# Substitutions in a minibinder against a DUF1840 protein

The target was a DUF1840 domain-containing protein from Thiotrichales.

Target sequence: MLVKFTSKSAASVSMFEKDAVRLMKLMGHSGTIPSAVRDKDVAEKLATLESALQGDLTDLVDDSAQSEDDEPPIPIDRRAYPLIELLRTAAATKENVSWDYASGAF

Starting minibinder: SNERKKRIIRAYIKSYQEYIDQNERAYGKLAAAGSDKEAAASLALFIKLDEEAIKMLEKALEKLN

All structures and binding effects here were predicted rather than measured, and may be mistaken.

## Y12W+A26I

Y12W+A26I, both in the binder's first helix, left predicted binding about the same. The starting design had no reliable placement on the target. In the mutant, W12 lay against target L60, V61 and the P72–P75 loop and hydrogen-bonded to the P73 backbone, while I26 met target F16 and F106. These plausible contacts brought no clear gain, and neither substitution was kept.

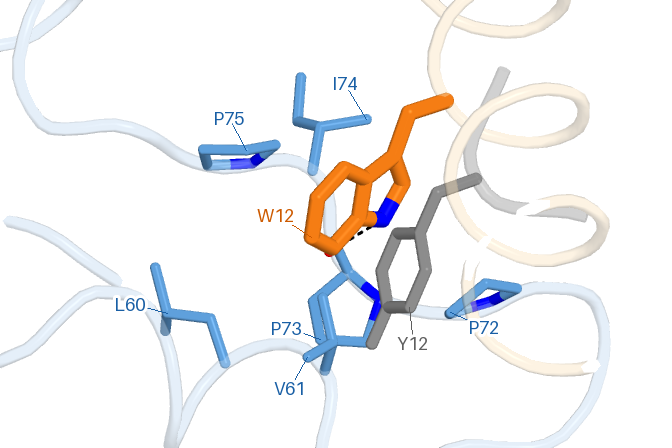
Y12W beside target L60, V61 and P72–P75, with the old side chain gray, the new one orange and target residues blue. Only one of the repeated predictions is pictured each time, with dashes for its possible hydrogen bonds; some don't hold up in repeat predictions, and the text doesn't count them.

## S1T+Y12W

With S1T+Y12W, predicted binding was again essentially unchanged. This time tryptophan, paired with a small change at the binder's N-terminus, came with no reliable placement, casting doubt on its earlier contacts.

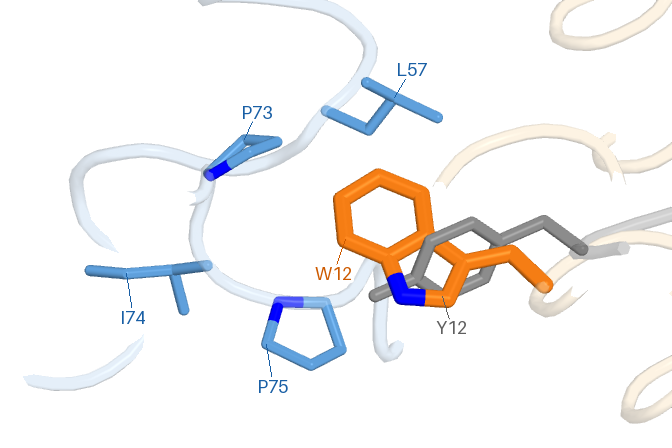
Y12W near target L57 and P73–P75.

## K29M+F46K

K29M+F46K weakened predicted binding. The mutant lost a charge on the first helix and traded an aromatic ring for a charge on the second. It could not be docked with confidence, so no contact explained the decline.

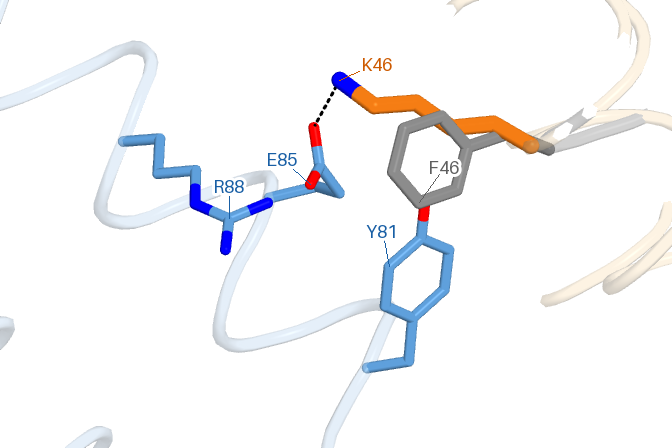
F46K near target Y81, E85 and R88, with the two designs superimposed.

## R4Y+F46W

Predicted binding was also weaker with R4Y+F46W. Binder position 46 stayed aromatic but grew, and position 4 lost its positive charge. The binding mode remained unresolved, and either change could have been responsible.

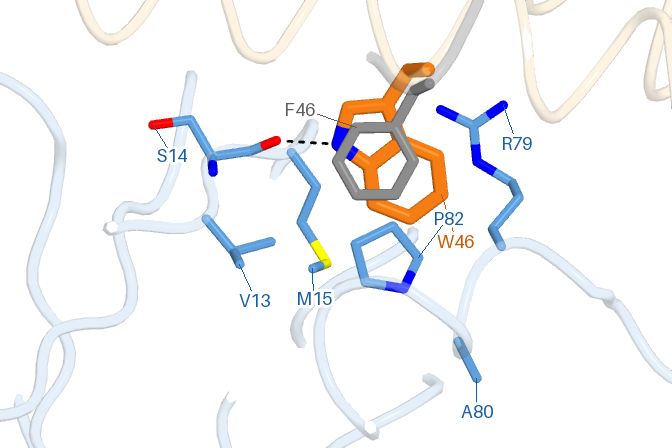
F46W near target V13–M15, R79, A80 and P82.

## N23I+A39S+S42Q

The mutant N23I+A39S+S42Q had weaker predicted binding than the start. It added a nonpolar side chain to the first helix and larger polar ones to the second, without settling into a dependable orientation.

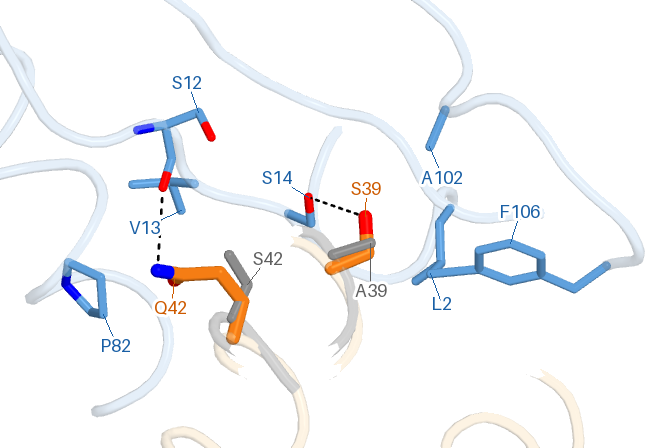
S42Q and A39S near target L2, S12–S14 and F106.

## K5S+I8L

K5S+I8L made little difference to predicted binding. Shortening a lysine and exchanging isoleucine for its isomer, both early in the first helix, left the binder's position uncertain.

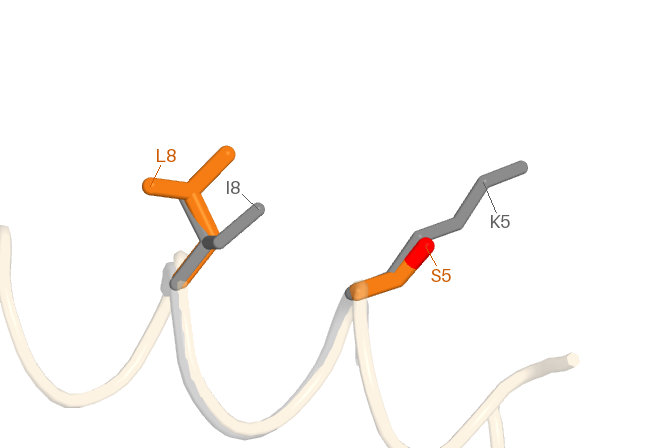
K5S and I8L in the superimposed designs, with no target residue close enough to draw.

## R4K+Y12L

For R4K+Y12L, predicted binding stayed roughly level. The first helix kept its charge and exchanged an aromatic side chain for an aliphatic one, but no credible interface emerged.

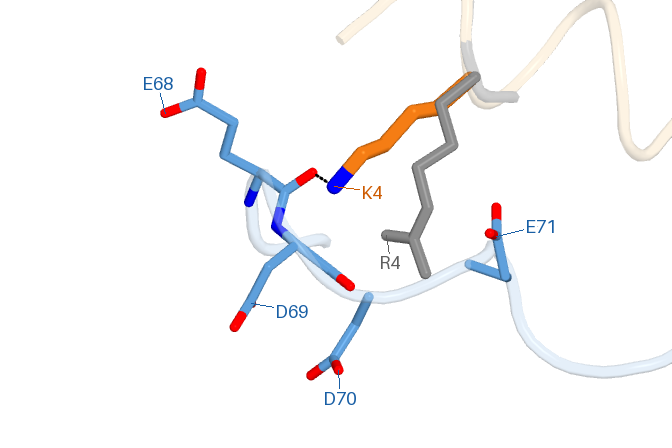
R4K near target E68–E71.

## Y12L+Q22N+S42I

Y12L+Q22N+S42I made predicted binding weaker. Since Y12L had just appeared in a neutral mutant, suspicion fell on the shorter amide at binder position 22 or the branched side chain at 42. There were no trustworthy contacts to test that inference.

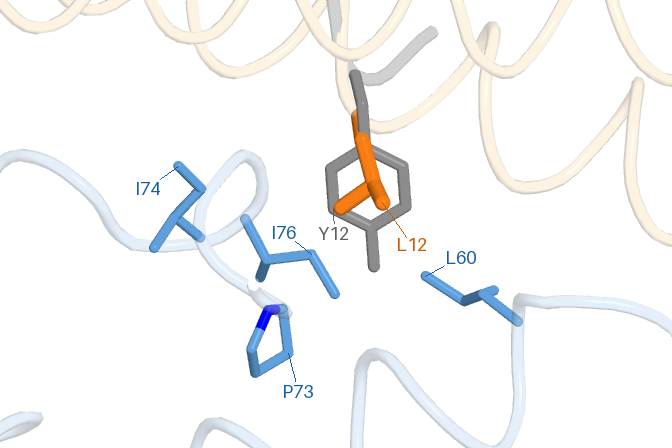
Y12L near target L60, P73, I74 and I76.

## F46Y+L49Q

Weaker predicted binding followed F46Y+L49Q. Both substitutions added polarity to one face of the second helix, but with the complex still ill-defined, the cause was unclear. The starting sequence remained the best design so far.

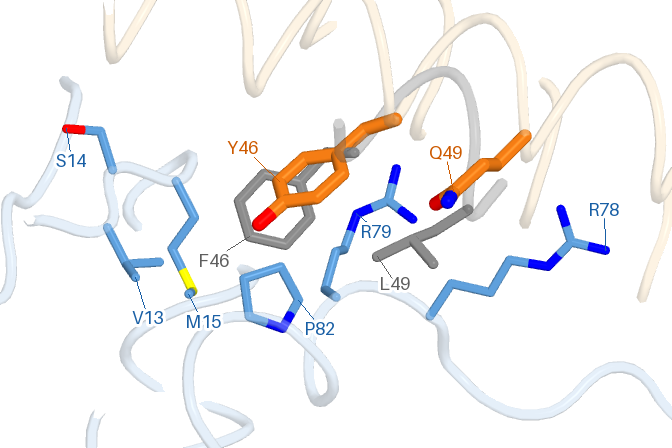
F46Y and L49Q near target V13–M15, R78, R79 and P82.

## Y19H+K48R

Y19H+K48R strengthened predicted binding, and the binder now had a defined position. H19, on the first helix, rested against target R79, whereas R48, on the second, made no consistent contact. The compact, polar imidazole was therefore the likelier contributor, although it was not tested alone. Both substitutions were carried forward.

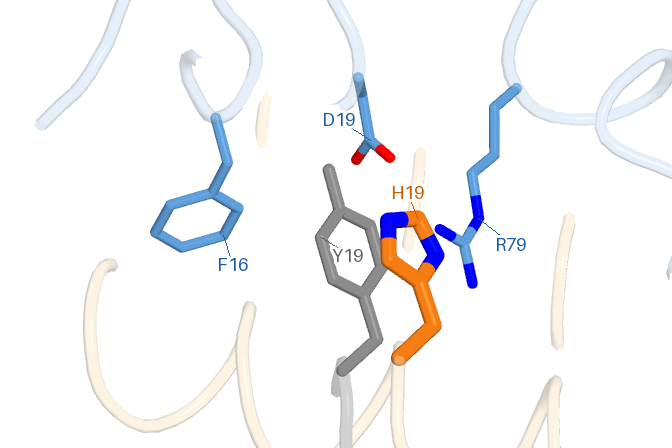
Y19H near target F16, D19 and R79.

## I8K+A39W

Against this new best design so far, I8K+A39W gave much weaker predicted binding. Binder I8 had packed against target P72, and A39 had just grazed target L2 and S14. The mutant lost its defined position. A charge at a nonpolar contact, or an indole where a methyl group had fitted, could each have accounted for this.

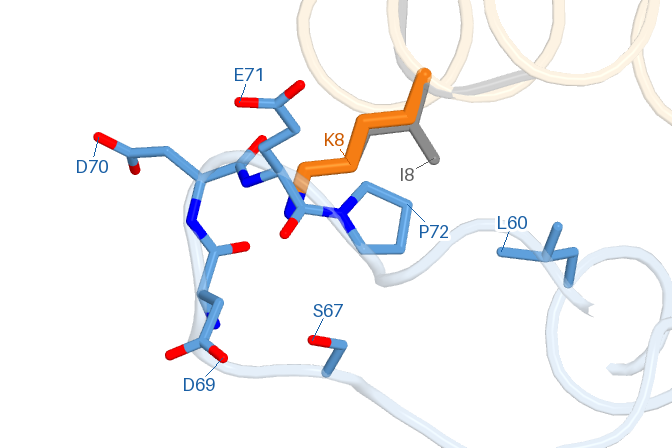
I8K near target L60 and D69–P72, with the mutant laid onto the earlier design's pose.

## Y16W+D36T+F46W

Predicted binding became far weaker with Y16W+D36T+F46W, and the mutant could no longer be placed reliably. Binder Y16 had lain against target P75 and hydrogen-bonded to its backbone, while D36, in the loop between the helices, had only brushed the target. F46 had sat among target V13, M15, R79 and P82. Tryptophan lacks tyrosine's hydroxyl and is bulkier than either original ring, so lost bonding and crowding were both plausible.

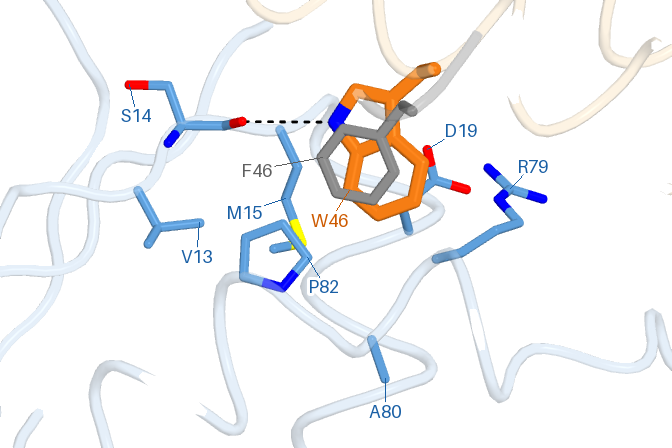
F46W near target V13–M15, R79 and P82.

## N23L+A53M+A60M

N23L+A53M+A60M produced much stronger predicted binding. Binder N23 had scarcely reached target F16, whereas L23 packed against it. On the second helix, A53 had lacked a steady partner, but M53 reached target P75 and R78. M60 lay on target P73 and P75, replacing alanine's contact with V61.

The binder also shifted: its K5 and I9 met target P72, Y16 hydrogen-bonded to target D77, and Y12 left target L60. Longer nonpolar side chains probably covered the target's exposed phenyl and proline rings more fully, though their separate shares were unknown. All were retained in the best design so far.

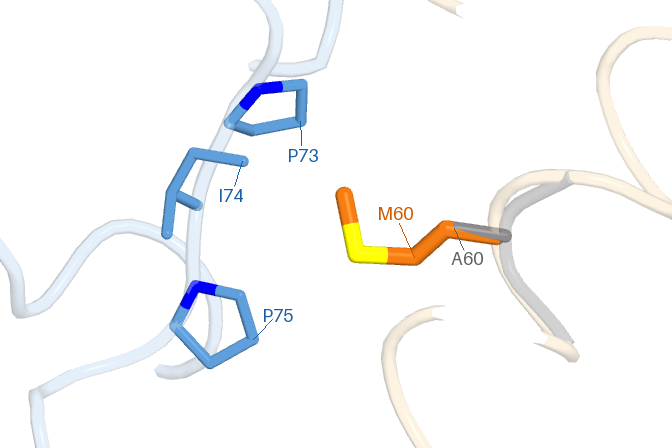
A60M beside target P73–P75, with the two designs superimposed.

## L30V+A39V+F46Q

With L30V+A39V+F46Q, predicted binding was weaker. Binder V30 kept leucine's contact with target F106, and V39 sat more closely against target S14 than alanine had. Q46 hydrogen-bonded to the S14 backbone but gave up the phenyl ring's packing on target V13, M15, R79 and P82. The binder moved, gaining some contacts elsewhere while its first helix let go of target P72. The new hydrogen bond may have been poor compensation for a buried ring.

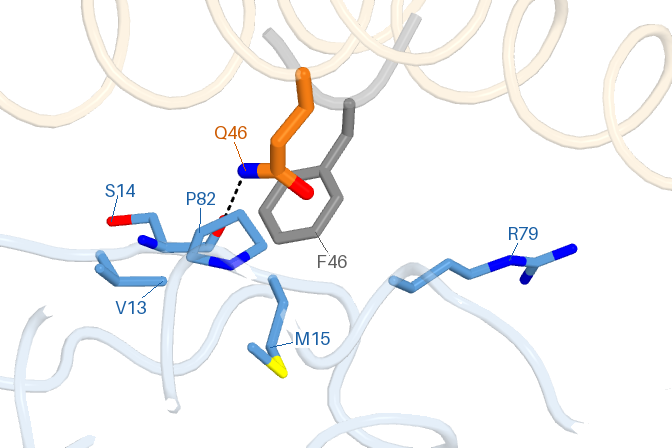
F46Q near target V13–M15, R79 and P82.

## L30V+E52Q

L30V+E52Q gave stronger predicted binding. At the end of the first helix, V30 only skimmed target L2, where leucine had packed on F106. On the second helix, Q52 replaced a salt bridge to target R78 with a hydrogen bond. These contacts did not readily explain the gain, but the result suggested that A39V or F46Q, rather than L30V, had hurt the previous mutant. The pair was carried forward.

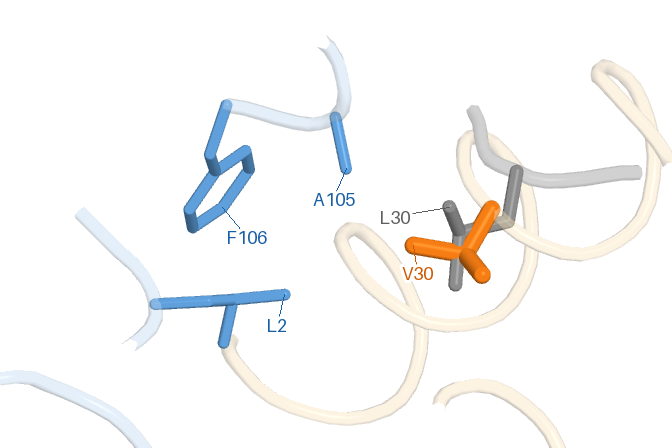
L30V near target L2, A105 and F106.

## Y12L+M56E

Predicted binding grew stronger again with Y12L+M56E. Binder Y12 had rested on target I74, whereas L12 met target L60. Binder M56 had packed on target P75 and R78; E56 kept the proline contact and formed a salt bridge with R78. Glutamate plausibly suited this spot by laying its methylenes against a ring while presenting its charge to arginine.

Elsewhere, binder K5 gained a salt bridge with target E71 and H19 met target D19, while first-helix contacts with target D70 and P72 were lost. Y12L had brought no gain in earlier mutants, so any benefit probably depended on its surroundings. This mutant became the best design so far.

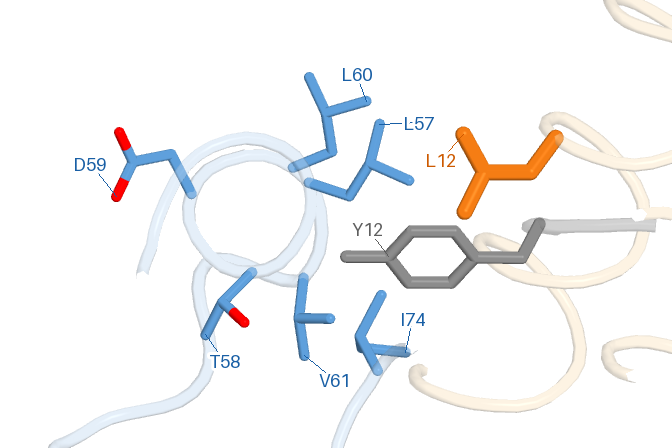
Y12L near target L57–V61 and I74.

## F46S+L57M

F46S+L57M left predicted binding far weaker, with no dependable binding mode. Binder L57 had packed on target P75, and methionine preserved its nonpolar character. Serine was much too small to replace F46 among target V13, M15, R79 and P82, making it the more probable cause.

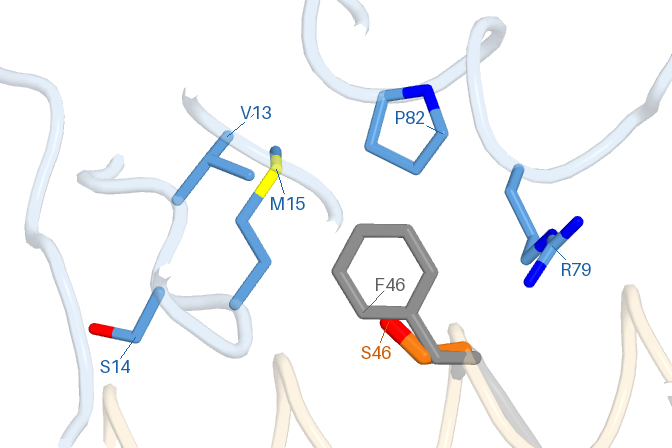
F46S near target V13–M15, R79 and P82, with the mutant laid onto the earlier design's pose.

## D36P+A39M+L49F

Much weaker predicted binding also resulted from D36P+A39M+L49F, which docked differently. Binder P36 lost aspartate's salt bridge with target K4, and M39 lost alanine's light touch on target S14. Binder L49 had lain between target R78 and P82, whereas F49 met R78 and Y81. The lost charge pair, a stiffer loop and added bulk could all have displaced the second helix.

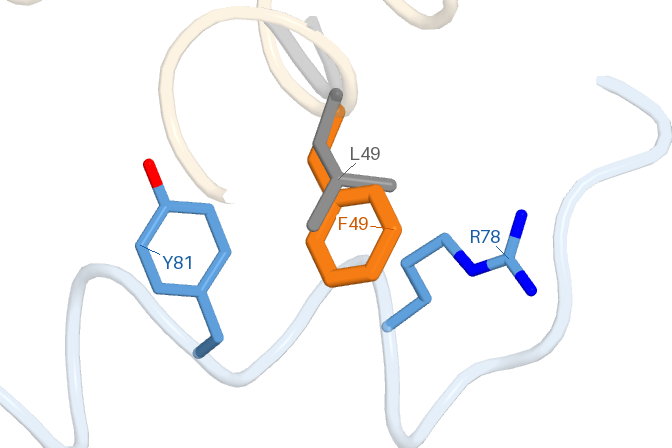
L49F beside target R78 and Y81, with the two designs superimposed.

## I8Y+L23I

I8Y+L23I made predicted binding much weaker. Binder I8 had contacted target L60 and V61, but Y8 reached only L60; I23 still touched target F16. More distant contacts disappeared too: binder H19 with target D19, E38 with the target S12 backbone, and D50 with target R79. A bulky ring at position 8, or branching close to the backbone at 23, may have disturbed the seating of both helices.

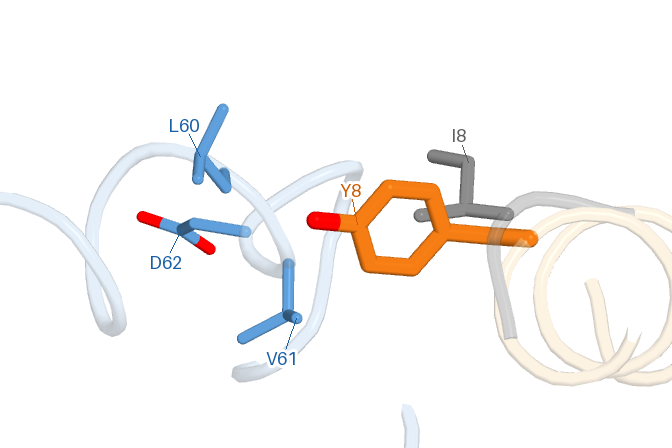
I8Y near target L60, V61 and D62.

## The resulting design

The best design overall carried Y12L+Y19H+N23L+L30V+K48R+E52Q+A53M+M56E+A60M. Its predicted binding was far stronger than that of the start, and its interface was modelled with confidence.

Final minibinder: SNERKKRIIRALIKSYQEHIDQLERAYGKVAAAGSDKEAAASLALFIRLDEQMIKELEKMLEKLN

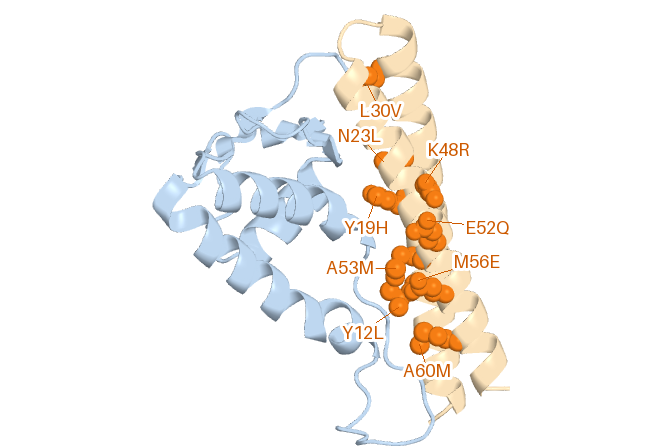
The whole final complex, with the target pale blue, the binder pale orange and side chains that differ from the start as orange spheres.

## What this target wanted from a binder

The predictions favored nonpolar coverage by both helices. On the second, F46 sat among target V13, M15, R79 and P82, flanked by L45 and L49, while M53, L57 and M60 converged on target P75. On the first, aliphatic I8 and L12 covered target L60, L23 lay against target F16, and V30 met target F106 in the final model.

Polar partners were favored around this core. Binder Y16 and H19 hydrogen-bonded to target D77 and D19, respectively, and Q52 and E56 engaged target R78. Binder R4, K5 and D36 formed salt bridges with target D63, E71 and K4, while E38 and S42 bonded to the backbone of target S12 and S14.

The predictions argued against replacing binder F46, enlarging A39, putting lysine or tyrosine at position 8, or making L49 polar or aromatic. Every mutant with such a change had weaker predicted binding, although each carried other substitutions too. Added size was favored selectively, as when flexible nonpolar side chains reached the target's exposed phenylalanine and prolines.